The starting design was a 64-residue minibinder that lay with one strand along an exposed strand of a bacterial glycerophosphodiester phosphodiesterase. All structures and outcomes described here are computed predictions, untested by experiment.

Target sequence: MDHSSVTVRRHDTSSTRRGRATAGPSGHRDPVIIQSFETSNLRELDSMIDVPLAQLVDASGGPADLPGTTYASMLTPAGLAEVATYADGLGANKYVVIPRGATTPTAVVDDAHAEGLVVHVWTMRRENQFMDARFRRGTDPNAPGDLAAEVRVFLDAGVDGLFADHPDVAVRALASWLD

Starting binder: MLLAMGDTLVFVDADGLVSAITLNDASDLSARPDGDDLILRFVTPDGPRVFRIDTRRNTVERLQ

Computed backbone of the complex, before any changes:
């Protein structure tokens, strides 16, 4: 079964730095994004195409093409300014935005937005084992947790989109949040 | 992590399907028009990848 994800657009029509040259008669934004944990392939694509690009970042480690660079260093204001020279968004491990056990988000979303980067988080998964403790229901790691509450917390933190394994739940949480 | 490093992720926002193509150790990148489509090519350690991006329907199809 293929994985399905939900992008939530809270904010937004930011013109990407690539422009909105392709908004068609229907007014759709470009619904295709190309993403990578490395940097050089994104920089190369930036020179070749108008499709939106996102820099993926994990909670630890760094891009394989830049030994010595960590994702943490890319998430500083200076690092995000550099990402914004070649990308239109940031695809972040959700725990970069709200670490396990934390009740308040880091500055990452605000700092990315300050550089014109949209922020997507990954991955909203339904089962308790994939959630921080405050979202869990019961003790069975394979039983569903409170995914709607988790989605709402990340939307409140200002994320612009999210990948979810069960998009129906995420879409309903988005609809409720927008209401 | 592994899901984010797969080939194509499909997700839905309020306006419809959104697709993400993930580049993993990609080399030999090229992007060429084919009529109203864009053909994206690259090589990974697991072999070549060829995608057709339909810029009007905003869809992605993996060809290889």
């Amino acid at each position: 079964m293929d994985h399905s994800s939900v992008t939530v657009r809270r904010h937004d029509t930011s013109s990407t730095r690539r422009g909105r040259a392709t908004a068609g008669p229907s007014g759709h934004r470009d619904p295709v994004i190309i993403q990578s944990f490395e940097t050089s392939n994104l920089r190369e694509l930036d020179s070749m195409i108008d499709v939106p690009l996102a820099q993926l970042v994990d909670a630890s480690g760094g891009p394989a093409d830049l030994p010595g660079t960590t994702y943490a260093s890319m998430l500083t204001p200076a690092g995000l300014a550099e990402v914004a020279t070649y990308a239109d968004g940031l695809g972040a491990n959700k725990y970069v935005v709200i670490p396990r056990g934390a009740t308040t988000p880091t500055a990452v979303v605000d700092d990315a937005h300050a550089e014109g980067l949209v922020v997507h988080v990954w991955t909203m998964r339904r089962e308790n084992q994939f959630m921080d403790a405050r979202f869990r229901r019961g003790t069975d790691p394979n039983a569903p947790g409170d995914l709607a509450a988790e989605v709402r917390v990340f939307l409140d933190a200002g994320v612009d989109g999210l990948f979810a394994d069960h998009p129906d739940v995420a879409v309903r949480a988005l609809a409720s949040w927008l209401d | 992590m592994l899901l984010a490093m797969g080939d194509t992720l499909v997700f839905v926002d309020a306006d419809g399907l959104v697709s993400a193509i993930t580049l993993n150790d990609a080399s030999d990148l090229s992007a060429r028009p084919d009529g109203d489509d864009l053909i994206l090519r690259f090589v990974t350690p697991d072999g070549p990848r060829v995608f057709r991006i339909d810029t009007r329907r905003n869809t992605v199809e993996r060809l290889q």

Binder S19, I21 and L23 made backbone hydrogen bonds with the target stretch from P31 to Q35. On one side, binder L9, F11 and A20 gathered around target F163. On the other, binder L29 and L38 rested against the target's N41–M48 helix and the adjoining I49. This was the first working design.

The first candidate was V12I/L23Q. In silico, its affinity declined, and it could not be placed on the target with confidence. Binder V12, in the first strand, had made no stable contact, whereas loop residue L23 had nestled against target I34, S36 and N41. A polar glutamine may suit that partly hydrophobic site poorly, though neither mutation was tested alone.

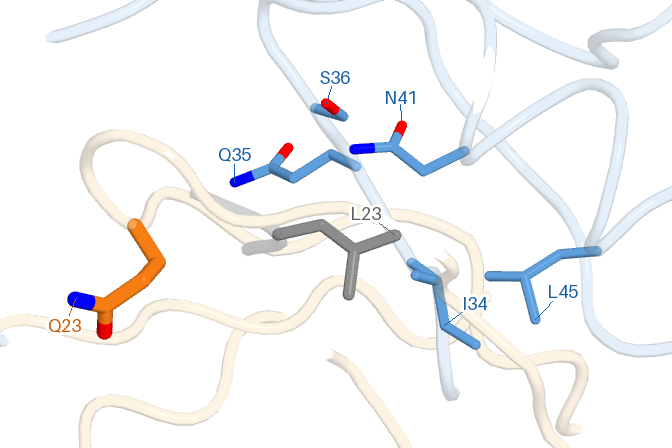
L23Q overlaid on the earlier pose near target I34, S36 and N41, with the old side chain gray, the new one orange and target residues blue. The close-ups each come from a single predicted structure, whose polar contacts are dashed; the text goes by what most predictions agree on, which may be fewer bonds.

In this model, F11W/L38A appeared to leave the binder worse at binding, again without a reliable pose. Binder F11 had leaned on target F163, and binder L38 on target I49. Enlarging one hydrophobic strand residue while trimming the other could have spoiled the fit on either side.

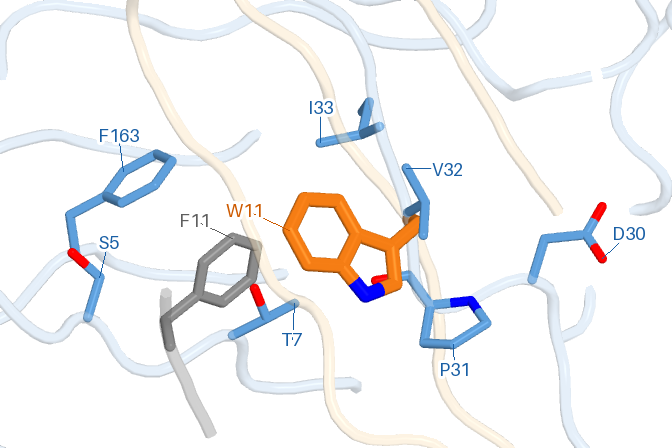
F11W overlaid on the earlier pose near target P31, I33 and F163.

With V10S, the hold on the target was predicted to strengthen. Neither valine nor serine made a lasting contact from this first-strand position, so the benefit was probably indirect. The pose shifted, bringing binder L2 against target L56 and W122 and binder I53 against target V51, while binder L23 lost a hydrogen bond to target S36. V10S entered the working design.

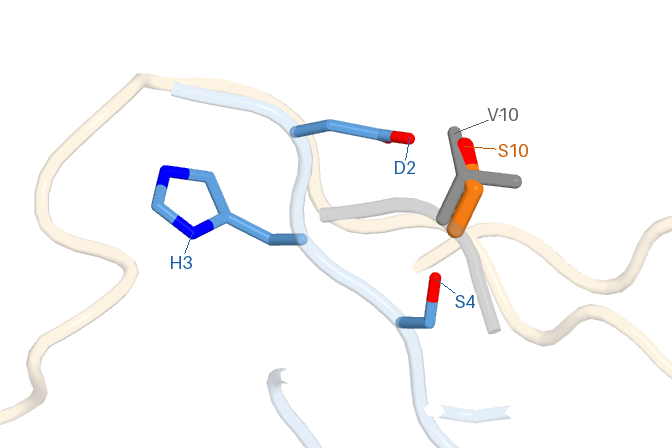
V10S with target D2, H3 and S4.

For D15E/I21M, computed affinity fell below that of the working design. Binder loop residue 15, previously without a steady partner, gained a salt bridge to target R10, and M21 kept isoleucine's backbone bonds and its contact with target I34. Nearby hydrogen bonds were added, but packing against target Q35, S36 and L56 was lost, which may have outweighed the polar gains.

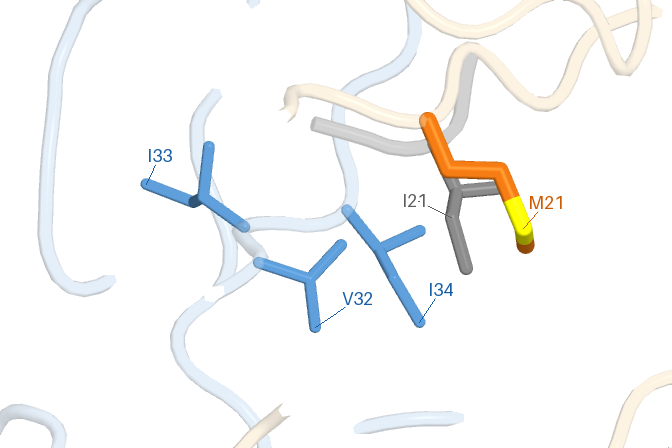
I21M beside target V32, I33 and I34.

L23F appeared to make the modelled binder worse at binding. The ring retained leucine's neighbours and also reached target L42 and L45, but the pose moved, and binder L2 and I53 came away from target L56 and V51. Extra bulk here seemed to gain local contact at the expense of the wider fit.

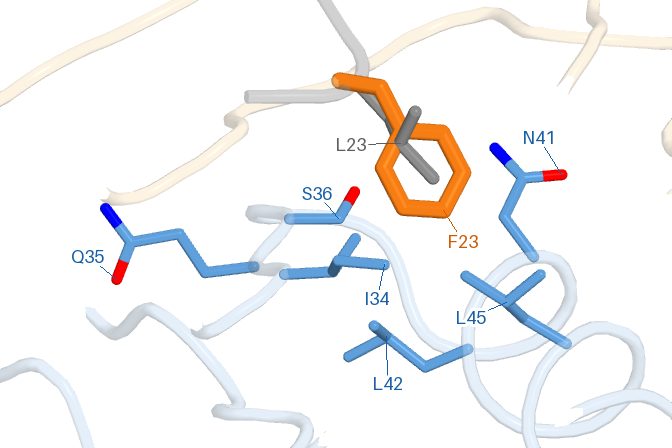
L23F among target I34, S36, N41, L42 and L45.

When A20V was applied, predicted binding weakened and no dependable pose emerged. Binder A20 sat in the pairing strand with its methyl group against target F163. A branched side chain may have been too large to let the two strands close together.

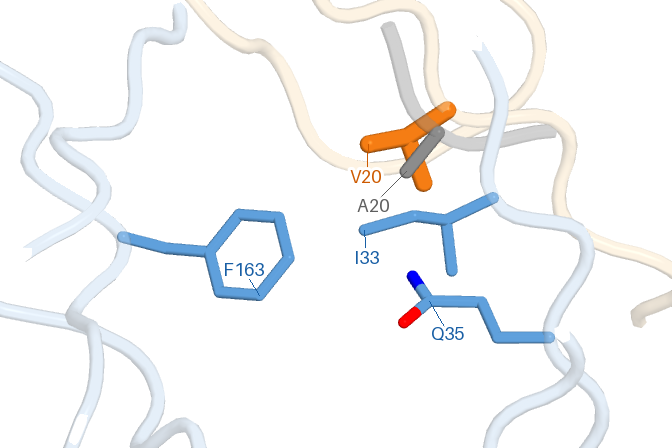
A20V with target I33, Q35 and F163.

In silico, I21V lowered affinity relative to the working design. Valine preserved the backbone bonds to target I33 and Q35 but, one carbon shorter, no longer reached target I34. Binder I53 also left target V51, while binder M5 met target F163. The reduced hydrophobic reach was a plausible cause.

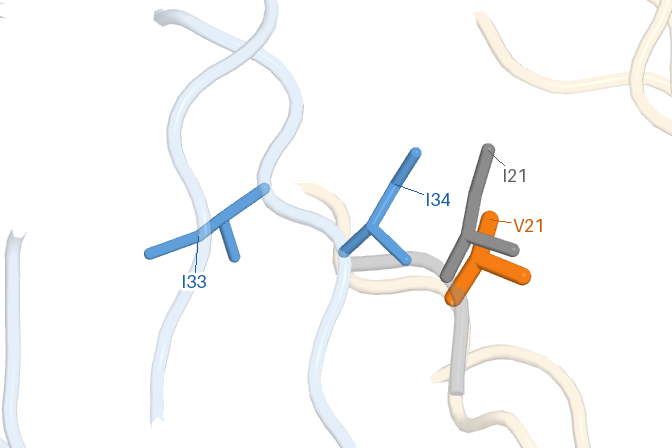
I21V next to target I33 and I34.

In this model, V18G left the binder far better at binding. Binder V18, in the pairing strand, had pressed against target P31, which glycine only grazed. The pose shifted and binder F11 moved onto P31, although contacts with target I34 and V51 loosened. Removing the side chain may have let the binder settle more comfortably over the proline. V18G was carried forward.

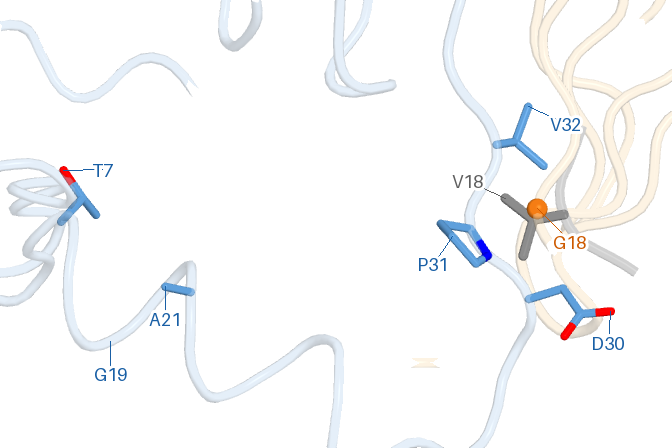
V18G near target D30, P31 and V32.

With L40F, binding was expected to persist about unchanged. From the binder's fourth strand, leucine had touched target I34, and phenylalanine extended to target L45 as well. Binder A20 and I21 also drew closer to target I33 and I34. The hydrophobic patch apparently accepted the ring without rewarding it, so L40 stayed.

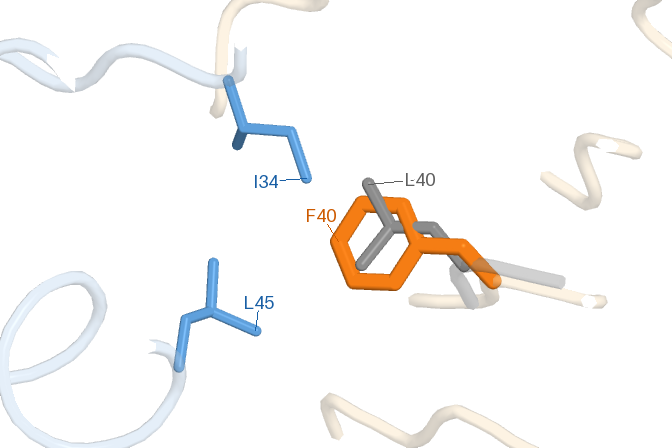
L40F facing target I34 and L45.

The computed affinity of D13T/D25Q improved over the working design. Binder position 13, in the first strand, only brushed target D160, G161 and L174 before and after. Binder loop residue D25 had sat close to the like-charged target E38, and neutral glutamine removed that pairing. Less repulsion from an acidic surface was a reasonable explanation, though the two contributions could not be separated. Both mutations were kept.

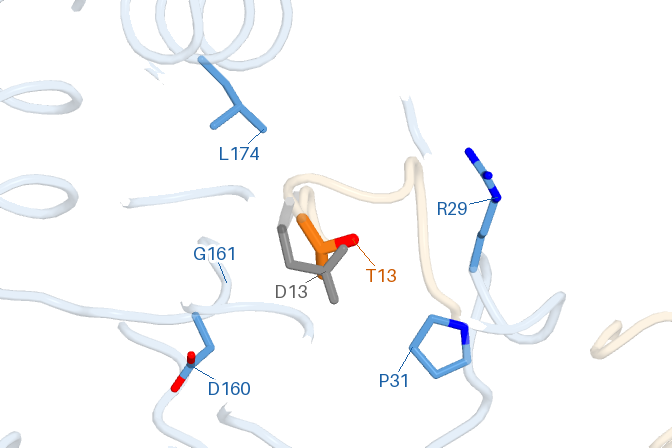
D13T near target D160, G161 and L174.

L29Q appeared to leave the modelled binder no better or worse at binding. Binder L29, in a loop, had lain against target N41, E44 and L45. Glutamine remained against N41 and L45 and hydrogen-bonded to E44 and the N41 backbone. Polar bonds seemed to offset the lost hydrophobicity, and the working design retained leucine.

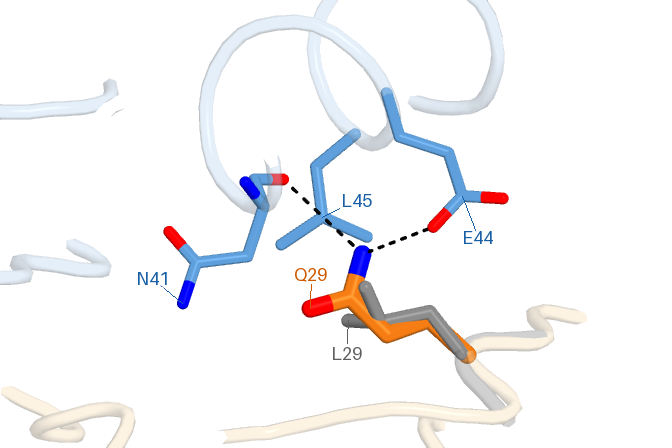
L29Q against target N41, E44 and L45.

When D15Y/A20W was applied, binding was predicted to weaken sharply. Tyrosine exchanged aspartate's faint loop contacts for a seat on target A23, G24 and P25. Tryptophan touched target Q35 and F163, as alanine had, but binder L9 lost F163, despite new hydrogen bonds elsewhere. Crowding at position 20 would agree with A20V, although the tyrosine could have contributed.

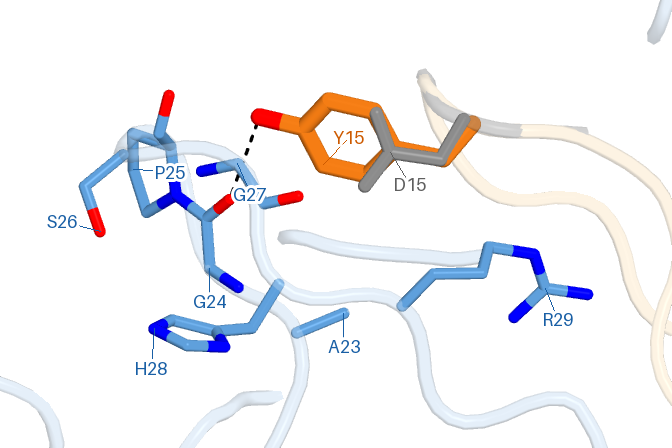
D15Y beside the target loop from A23 to R29.

In silico, affinity declined with F11L/T13Y. Binder F11 had spanned target P31, I33, H120 and F163, whereas leucine gave up P31 and I33 and lay toward target G161 and L162. Tyrosine, replacing a scarcely engaged threonine, reached target R29 and G161 and hydrogen-bonded to target H120. Those additions may not have repaid the loss of the phenyl ring's broad coverage.

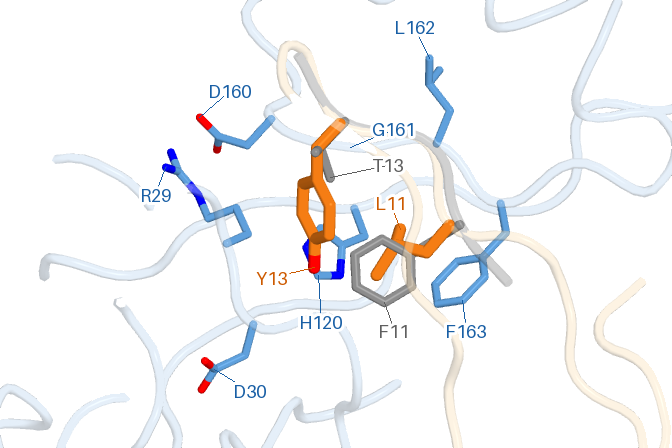
F11L and T13Y among target R29, H120, G161, L162 and F163.

In this model, D15M/I21V left the binder worse at binding. Methionine settled against target R29, which aspartate had only skimmed. Binder I21 was touching target I34 again in the working design, and valine once more fell short of it. This echoed I21V alone, without revealing the methionine's own effect.

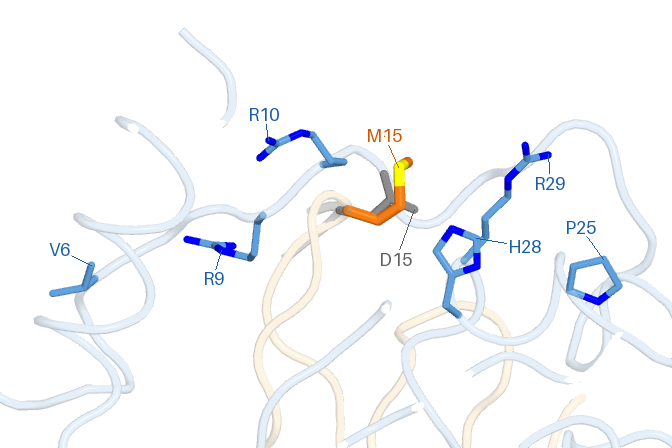
D15M near target P25, H28 and R29.

With L40W, the association was expected to weaken greatly. Leucine had by now only light contact with target I34 and L45, while tryptophan pressed on both and on target I49. The pose shifted, and binder L29 slid from target N41 to M48. The indole probably exceeded the space that had accommodated phenylalanine.

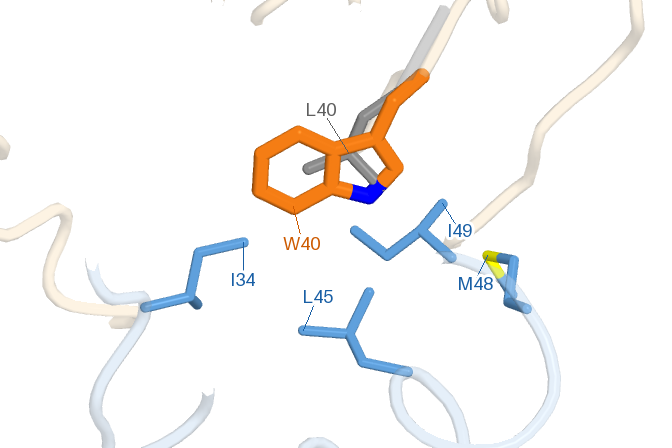
L40W near target I34, L45, M48 and I49, with the old binder overlaid on the new pose.

The computed affinity of D15E was on par with the working design. Like aspartate, glutamate only skirted target H28 and R29, and the earlier salt bridge to target R10 did not recur. Lengthening the acid seemed to change little, and it was not adopted.

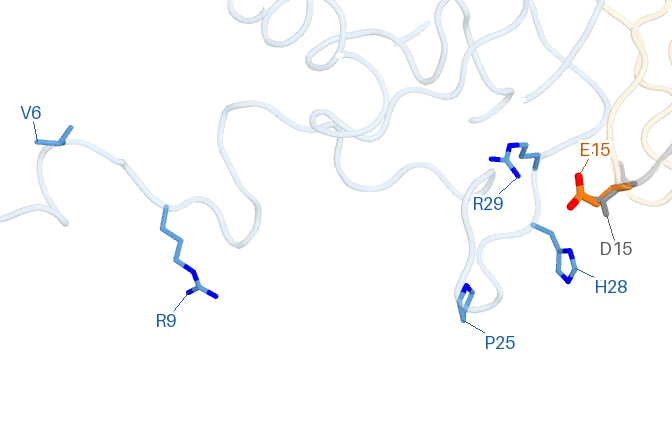
D15E near target H28 and R29.

D15R/S19V appeared to make the modelled binder better at binding. Arginine turned a loosely engaged loop position into a salt bridge with target D30, and binder F11 and T13 also closed in on D30, the latter with a hydrogen bond. Valine kept the strand's backbone bond to target I33 but lost the one to P31, and binder V12 left target A170. A positive charge plausibly suited D30 better than an acid had. Both mutations joined the working design.

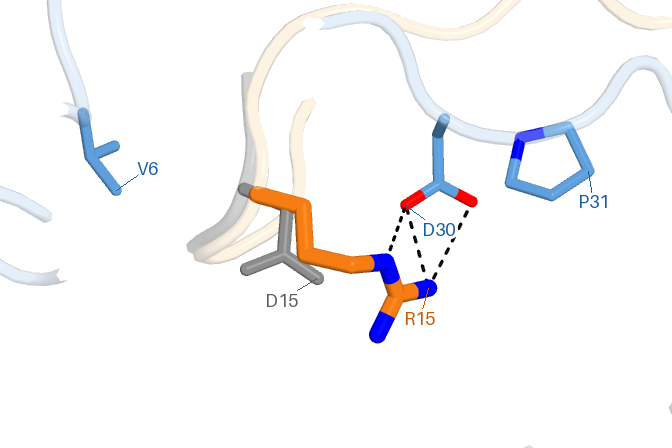
D15R near target V6, D30 and P31, with the old binder overlaid on the new pose.

When the reversion V19S was applied, predicted binding stayed about the same. Serine kept the backbone bond to target I33 and added a hydrogen bond to target R29. Since either residue served, D15R was the likely source of the preceding gain. V19 remained.

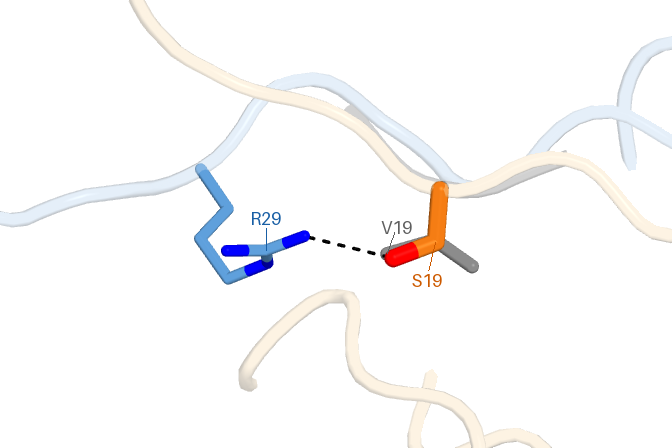
V19S beside target R29.

The best design overall carried V10S/D13T/D15R/V18G/S19V/D25Q and was predicted to bind far better than the start, with a confidently modelled interface.

Final binder: MLLAMGDTLSFVTARGLGVAITLNQASDLSARPDGDDLILRFVTPDGPRVFRIDTRRNTVERLQ

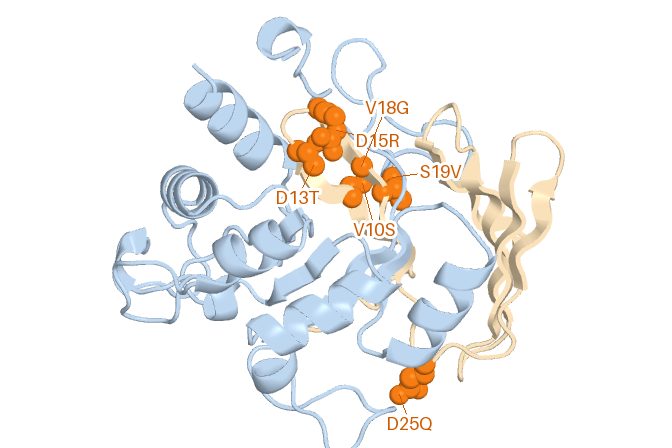
The whole final complex, with the target pale blue, the binder pale orange and side chains that differ from the start as orange spheres.

For this target, the predictions favored a binder strand paired with target I33 and Q35 through the backbone of positions 19, 21 and 23. Along that stretch of the binder, they favored glycine at 18 near target P31, alanine at 20 against target F163, isoleucine at 21, and leucine at 23 against target I34, S36 and N41. Binder L9 and F11 completed the hydrophobic cover of F163, while binder L29, L38 and L40 lined the side formed by target I34, L45 and I49.

At the edges, the models preferred arginine at binder 15 opposite target D30, neutral residues at 13 and 25 (tested only together), and serine at 10, for reasons the contacts left unclear. Binder 19 accepted serine or valine, and 29 accepted glutamine. The changes to avoid were larger side chains at 20, phenylalanine at 23, tryptophan at 40 and valine at 21, and both candidates that replaced F11 also fared worse. Additional contact from a bulky residue was no guarantee of tighter predicted binding, and the largest computed gain came from removing a side chain.